The starting design is a 77-residue minibinder, rich in lysine and glutamate, with two helices joined by a loop. It has no reliably modelled position on its target, a winged helix-turn-helix transcriptional regulator from Sphingomonadaceae.

Target sequence: MTAALPSQAVFDAIADPVRRDILAALTERPAGVEEIAARFPISRPAVSRHLKLLLRAGLVARRESGRNNIYRIETAPLEAVRTWMNDIWQGRLALLKRIAEGDS

Starting binder sequence: EEKKEDKKEETKEEKKKKKKKKKKRKKEAIKEFQELRKEQEPNMPIMPFLAKILGDSSKKKYDKDMKDAEKAIKKLA

Structure prediction before any mutation:
């Protein structure tokens, strides 16, 4: 069984450690640009750019709250990455085990 | 005797050929495993990140599978 390939946009988005840290912060609670920028040593425009990339990759959702946008994490694309990686590893591990243990 | 015949339809030469093919496949599997481990996991720390976001049940499974694979490779060496 082979899992569907996750989108390249998801892989590109999570390759950056700052974006991974932003996603981890959003697991605690939804947040806006100002709250996120207060937690990281990067500018508000840089945070906004990271959030736009995450939004385009489907890793966050945005809603309007007053004058501010509030972002929340979307974990489904990350679950797809985990499933895809697990399938690759399991296939290779199963082949190795079959070779090493199937004759004994 | 008929039961033995079903299990011994492979000749000695066919068995030896299978062993050689298995040994070659084993070397290939070890190489692929080492390259995958080298190039993907250390260069992109995606597993710890996924465990943090999604929970660590996958991590326990991966750790166990990696230990089992290392054990199997050591038995082949």
């Amino acid at each position: 069984m082979t899992a569907a390939l996750p989108s390249q946009a998801v892989f590109d988005a999570i390759a950056d450690p700052v974006r991974r840290d932003i996603l981890a912060a959003l697991t605690e609670r939804p947040a806006g640009v100002e709250e996120i920028a207060a937690r990281f040593p990067i500018s508000r425009p840089a945070v906004s750019r990271h959030l736009k990339l995450l939004l385009r990759a489907g890793l966050v959702a945005r809603r309007e709250s007053g004058r501010n946008n509030i972002y929340r994490i979307e974990t489904a694309p990350l679950e797809a990455v985990r499933t895809w990686m697990n399938d690759i590893w399991q296939g290779r591990l199963a082949l190795l085990k079959r070779i090493a243990e199937g004759d004994s | 005797e008929e039961k033995k015949e079903d299990k011994k339809e492979e000749t000695k030469e066919e068995k030896k050929k299978k062993k050689k093919k298995k040994k070659k496949r084993k070397k290939e599997a070890i190489k692929e495993f080492q390259e995958l481990r080298k190039e993907q996991e250390p260069n992109m720390p995606i597993m710890p990140f996924l465990a943090k976001i999604l929970g660590d049940s996958s991590k326990k499974k991966y750790d166990k599978d990696m230990k089992d694979a290392e054990k199997a490779i050591k038995k082949l060496a």

All structures and changes in binding here are computed, and none is confirmed by measurement. Each step makes one swap in the binder and is compared with the running best, initially the starting design.

## Step 1: Tyr62

Tyr62, in the binder's second helix, has no established target partner. Would p.Tyr62Trp bind better or worse than the running best?

Prediction: Neither; about the same. The binder's placement stays uncertain with the larger ring, and tyrosine remains.

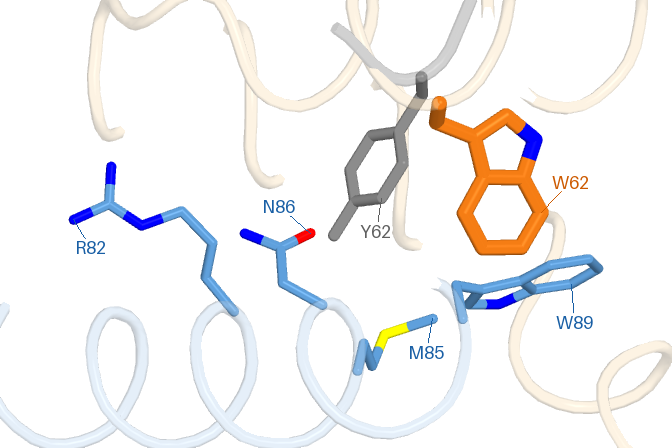
p.Tyr62Trp with target Arg82, Met85, Asn86 and Trp89 (old side chain gray, new orange, target blue). The close-ups each come from a single predicted structure, whose polar contacts are dashed; the text follows the consensus of the predictions, so the two can differ.

## Step 2: Ile53

Ile53, in the first helix, also lacks a known contact. Suppose p.Ile53Phe were present. Would the binder become poorer?

Prediction: Yes, poorer. Neither version has a dependable pose, so contacts cannot explain the loss. Isoleucine stays.

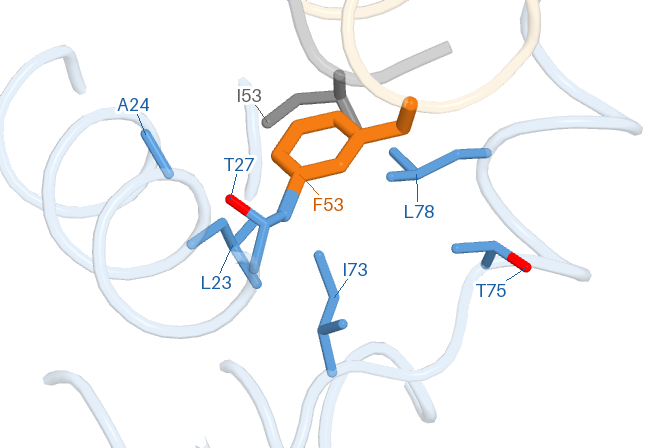
p.Ile53Phe with target Leu23, Ala24, Thr27, Ile73, Thr75 and Leu78.

## Step 3: Asp65

The partners of Asp65, in the second helix, are unknown. What is p.Asp65Glu likely to do to binding?

Prediction: Likely nothing. Lengthening the acidic side chain leaves the placement unresolved, and the swap is dropped.

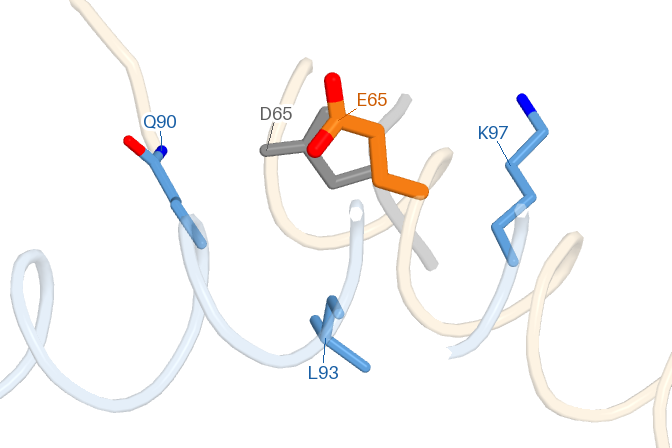
p.Asp65Glu with target Gln90, Leu93 and Lys97.

## Step 4: Asp65

Asp65 still has no defined contact. Would the neutral p.Asp65Asn variant bind better or worse?

Prediction: About the same. Removing the charge does not settle the pose either, so aspartate stays.

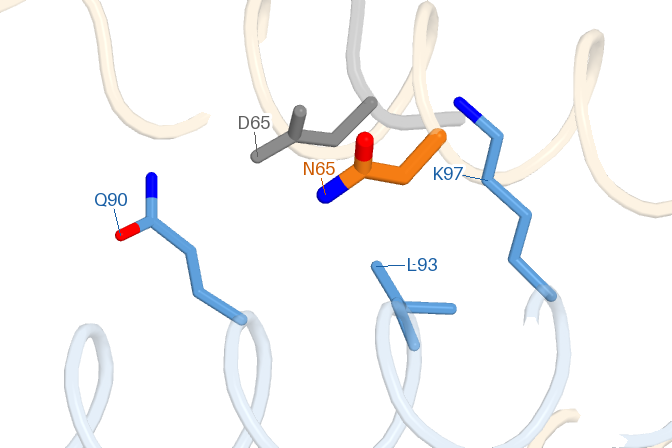
p.Asp65Asn with target Gln90, Leu93 and Lys97.

## Step 5: Glu39

Glu39, in the first helix, has no established partner. Would p.Glu39Ile make this a poorer binder?

Prediction: No, a better one. A credible pose emerges, with Ile39 against target Ile88 and Trp89. These nonpolar residues probably favor hydrocarbon over a charge that is costly to bury. The swap is carried forward.

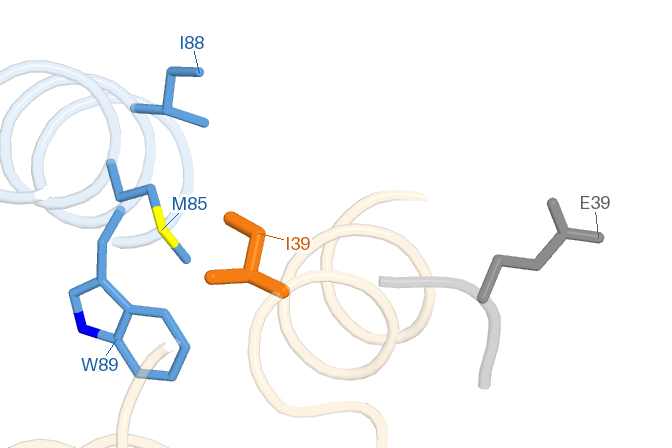
p.Glu39Ile with target Met85, Ile88 and Trp89, the old binder overlaid on the new pose.

## Step 6: Glu28

Glu28, in the first helix, rests against target Ile99. What is p.Glu28Ser likely to do to binding?

Prediction: Likely diminish it. The pose becomes uncertain again, perhaps because serine lacks the carbon stem that covers Ile99. Glutamate stays.

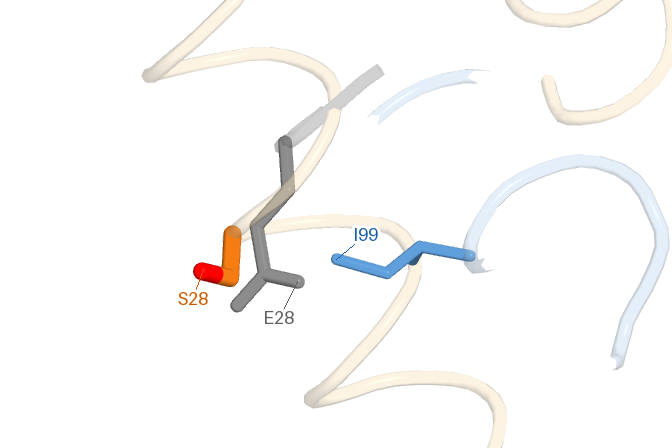
p.Glu28Ser with target Ile99.

## Step 7: Asp56

Asp56, in the binder's loop, lies against target Arg82 and forms a salt bridge with it. Would p.Asp56Asn bind better or worse?

Prediction: Worse. Asn56 keeps no lasting contact. Binder Tyr62 also loses its hydrogen bond to target Asn86, though binder Asp65 gains one to target Gln90. Since asparagine is similar in size, the negative charge seems to be what matters. Aspartate stays.

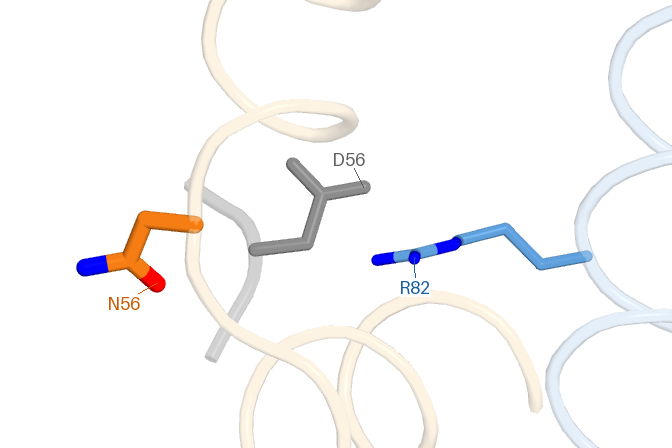
p.Asp56Asn with target Arg82.

## Step 8: Phe33

Phe33, in the first helix, contacts target Leu96. Suppose p.Phe33Trp were present. Would binding suffer?

Prediction: Yes. The binder can no longer be placed reliably, possibly because the larger ring does not fit. Phenylalanine stays.

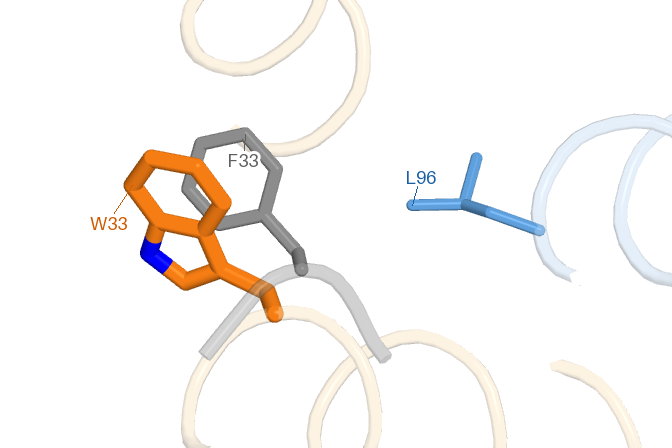
p.Phe33Trp with target Leu96, the variant overlaid on the earlier pose.

## Step 9: Tyr62

Tyr62 now hydrogen-bonds to target Asn86 and leans on target Trp89. What is p.Tyr62His likely to do?

Prediction: Likely nothing. His62 loses the hydrogen bond but still meets Trp89, suggesting that the ring contact matters more. The swap is not kept.

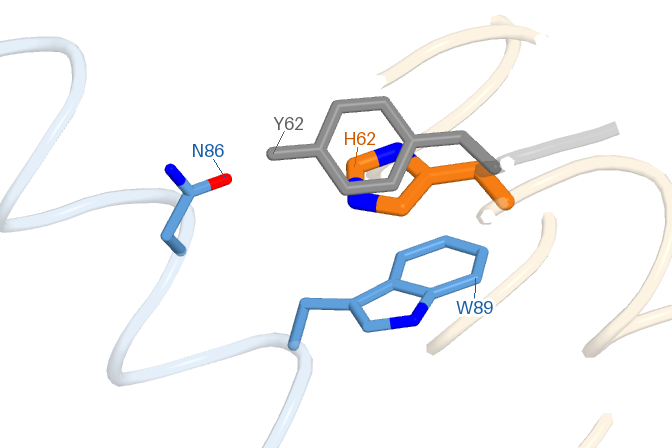
p.Tyr62His with target Asn86 and Trp89.

## Step 10: Ser58

Ser58, early in the second helix, makes no persistent target contact. Would p.Ser58Thr bind better or worse?

Prediction: Better. Thr58 grazes target Arg82 and Asn86. Its extra methyl group may help fill the edge of the interface, although such light contact explains little. The swap joins the running best.

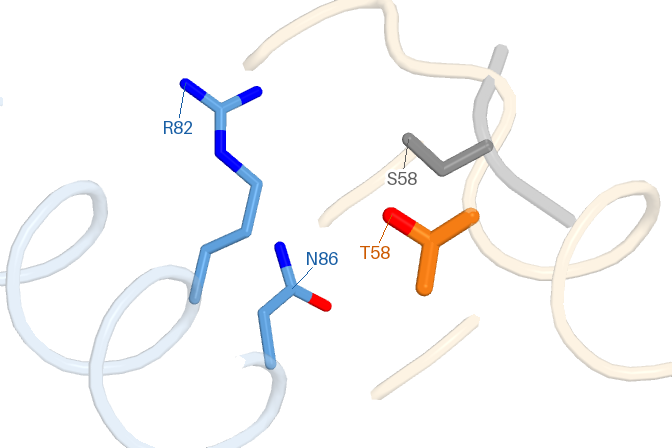
p.Ser58Thr with target Arg82 and Asn86.

## Step 11: Glu32

Glu32, in the first helix, forms a salt bridge with target Arg92 and lies against target Leu95 and Leu96. Would p.Glu32Arg make the binder poorer?

Prediction: Yes, far poorer. Arg32 holds no stable contact. Binder Arg25 loses its hydrogen bond to the backbone of target Ala100, while binder Glu35 and Ile39 part from target Arg92 and Trp89, respectively. Repulsion from Arg92 is a plausible cause, and glutamate stays.

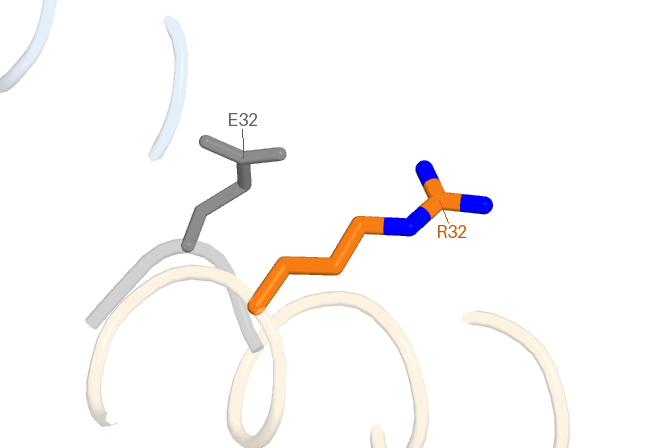
p.Glu32Arg, the old binder overlaid on the new pose, with no target residue near enough to draw.

## Step 12: Tyr62

Tyr62 currently hydrogen-bonds to target Asn86 and the backbone of target Met85, and touches target Trp89. What is p.Tyr62Pro likely to do to binding?

Prediction: Likely diminish it greatly. No dependable pose remains. Proline removes the aromatic ring and, lacking a backbone NH, probably disrupts the helix. It is rejected.

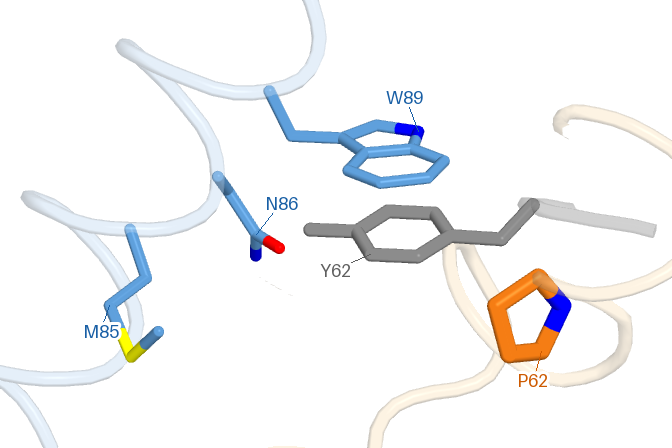
p.Tyr62Pro with target Met85, Asn86 and Trp89.

## Step 13: Tyr62

Tyr62 has the same partners: target Met85, Asn86 and Trp89. Would p.Tyr62Trp bind better or worse than the present running best?

Prediction: Better. Trp62 nestles against Met85 and Trp89 and hydrogen-bonds to Asn86. Binder Leu50 replaces binder Met47 against Met85. The broad ring probably buries more surface while still offering a hydrogen-bond donor. This swap changed little in step 1, so its benefit seems to need an established interface. It is carried forward.

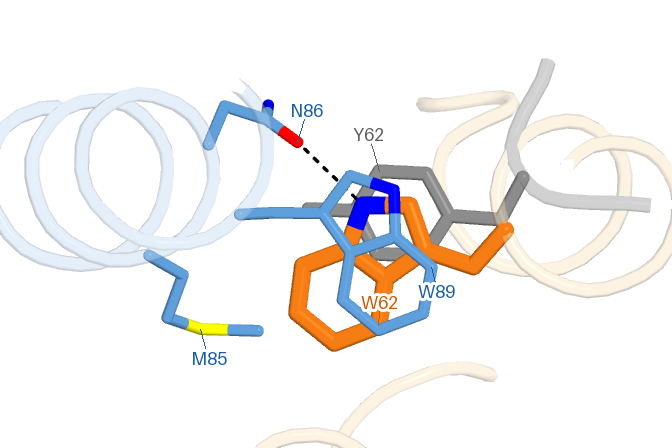
p.Tyr62Trp with target Met85, Asn86 and Trp89.

## Step 14: Leu54

Leu54, late in the first helix, sits among target Thr75, Leu78, Glu79 and Arg82. Suppose p.Leu54Tyr were present. Would the binder become poorer?

Prediction: Yes, much poorer. Tyr54 still touches Leu78 and Arg82 and hydrogen-bonds to the backbone of Thr75 and Glu79. However, binder Leu50 leaves target Leu78, binder Ile53 leaves target Ile73, and binder Trp62 loses its bond to target Asn86. The bulky ring apparently pries its neighbors away, so leucine stays.

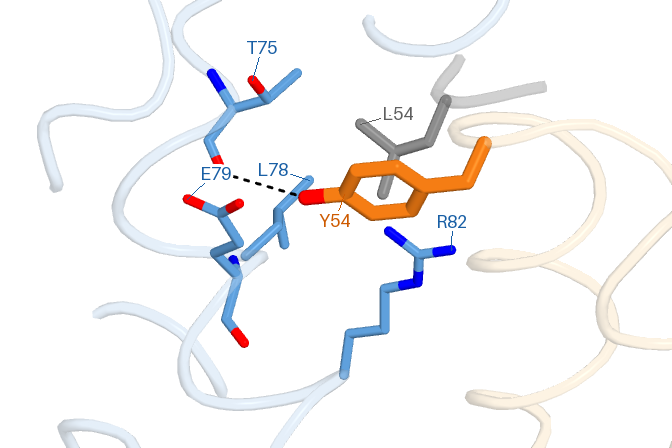
p.Leu54Tyr with target Thr75, Leu78, Glu79 and Arg82.

## Step 15: Ile73

The binder's own Ile73, in its second helix, only brushes target Leu96. What is p.Ile73Arg likely to do?

Prediction: Likely diminish binding sharply. Arg73 also brushes Leu96, but binder Arg25 and Glu28 lose their hold around target Ile99 and Ala100. Binder Pro45, Thr58 and Asp65 gain contacts with target Arg20, Arg82 and Gln90, respectively, without compensating. The local contact does not explain this; arginine may disturb packing between the binder's helices. Isoleucine stays.

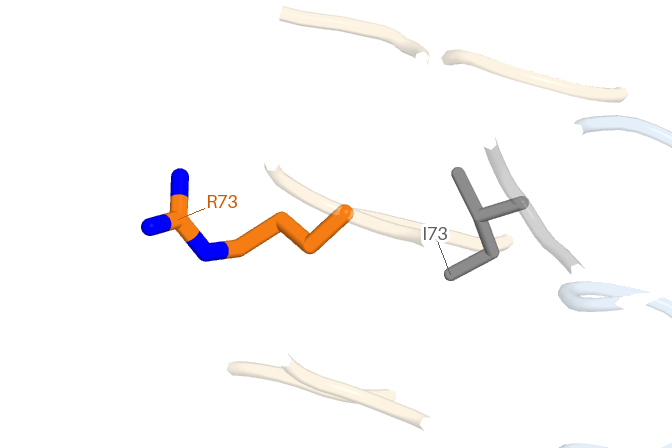
p.Ile73Arg, the old binder overlaid on the new pose, with no target residue near enough to draw.

## Step 16: Asn43

Asn43, in the first helix, touches target Met85. Would p.Asn43Phe bind better or worse?

Prediction: Better. Phe43 covers target Trp84 as well as Met85. Binder Met47 regains Met85, although binder Ile39 loses target Trp89. An aromatic ring probably suits this nonpolar patch better than an amide. The swap is kept.

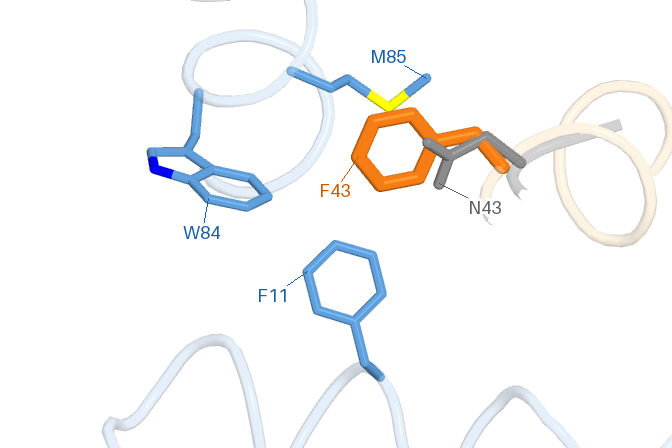
p.Asn43Phe with target Phe11, Trp84 and Met85.

## Step 17: Glu32

Glu32 still pairs with target Arg92 and contacts target Leu95 and Leu96. Would p.Glu32Ile make this a poorer binder?

Prediction: No, about as good as before. Ile32 lies against the same residues, binder Glu35 takes up a salt bridge with Arg92, and binder Arg25 settles against target Ile99. The charge at 32 thus seems replaceable, though step 11 argues against reversing it. Glutamate stays.

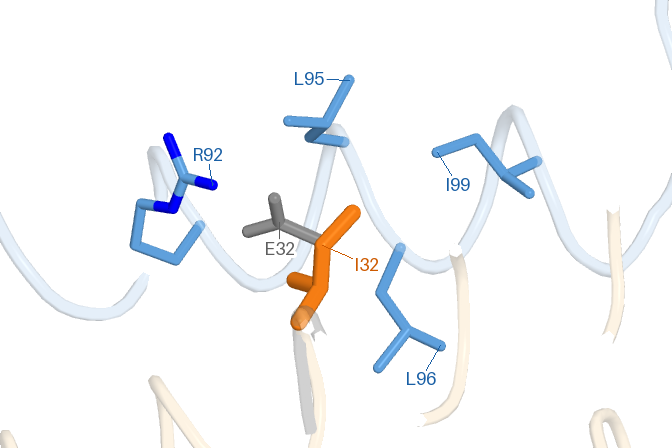
p.Glu32Ile with target Arg92, Leu95, Leu96 and Ile99.

## What the target favors

The best design overall is p.Glu39Ile/p.Asn43Phe/p.Ser58Thr/p.Tyr62Trp. It is predicted to bind far better than the start, through a confidently modelled interface.

Final binder sequence: EEKKEDKKEETKEEKKKKKKKKKKRKKEAIKEFQELRKIQEPFMPIMPFLAKILGDSTKKKWDKDMKDAEKAIKKLA

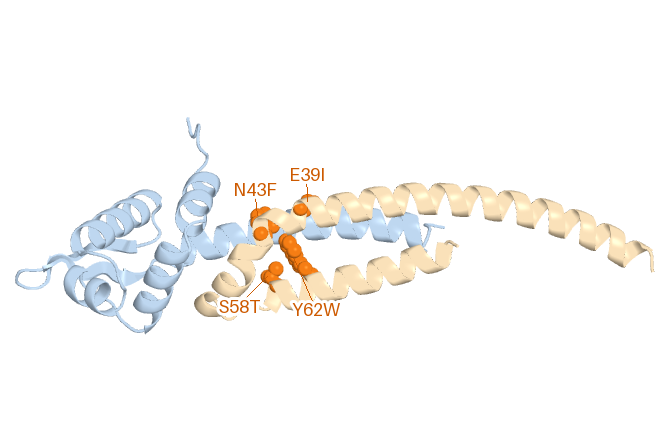
The whole final complex, target pale blue and binder pale orange, with changed side chains as orange spheres.

The predictions favor nonpolar side chains along the target helix bearing Trp84, Met85, Ile88 and Trp89: isoleucine at binder position 39, phenylalanine at 43 and tryptophan at 62, which also hydrogen-bonds to target Asn86. Farther along, binder Phe33 meets target Leu96, and the long binder Glu28 reaches target Ile99. At the other end, binder Phe49, Leu50, Ile53 and Leu54 gather around target Leu78, though of these only 53 and 54 are tested.

Among polar contacts, the models favor a negative charge at binder 56 for target Arg82, and threonine at 58, which ends up hydrogen-bonded to target Asn86. Binder position 32, facing target Arg92, accepts glutamate or isoleucine.

The predictions disfavor arginine at binder 32 or 73, proline at 62, serine at 28, asparagine at 56, and bulkier aromatic replacements at 33, 54 and, on weaker structural evidence, 53.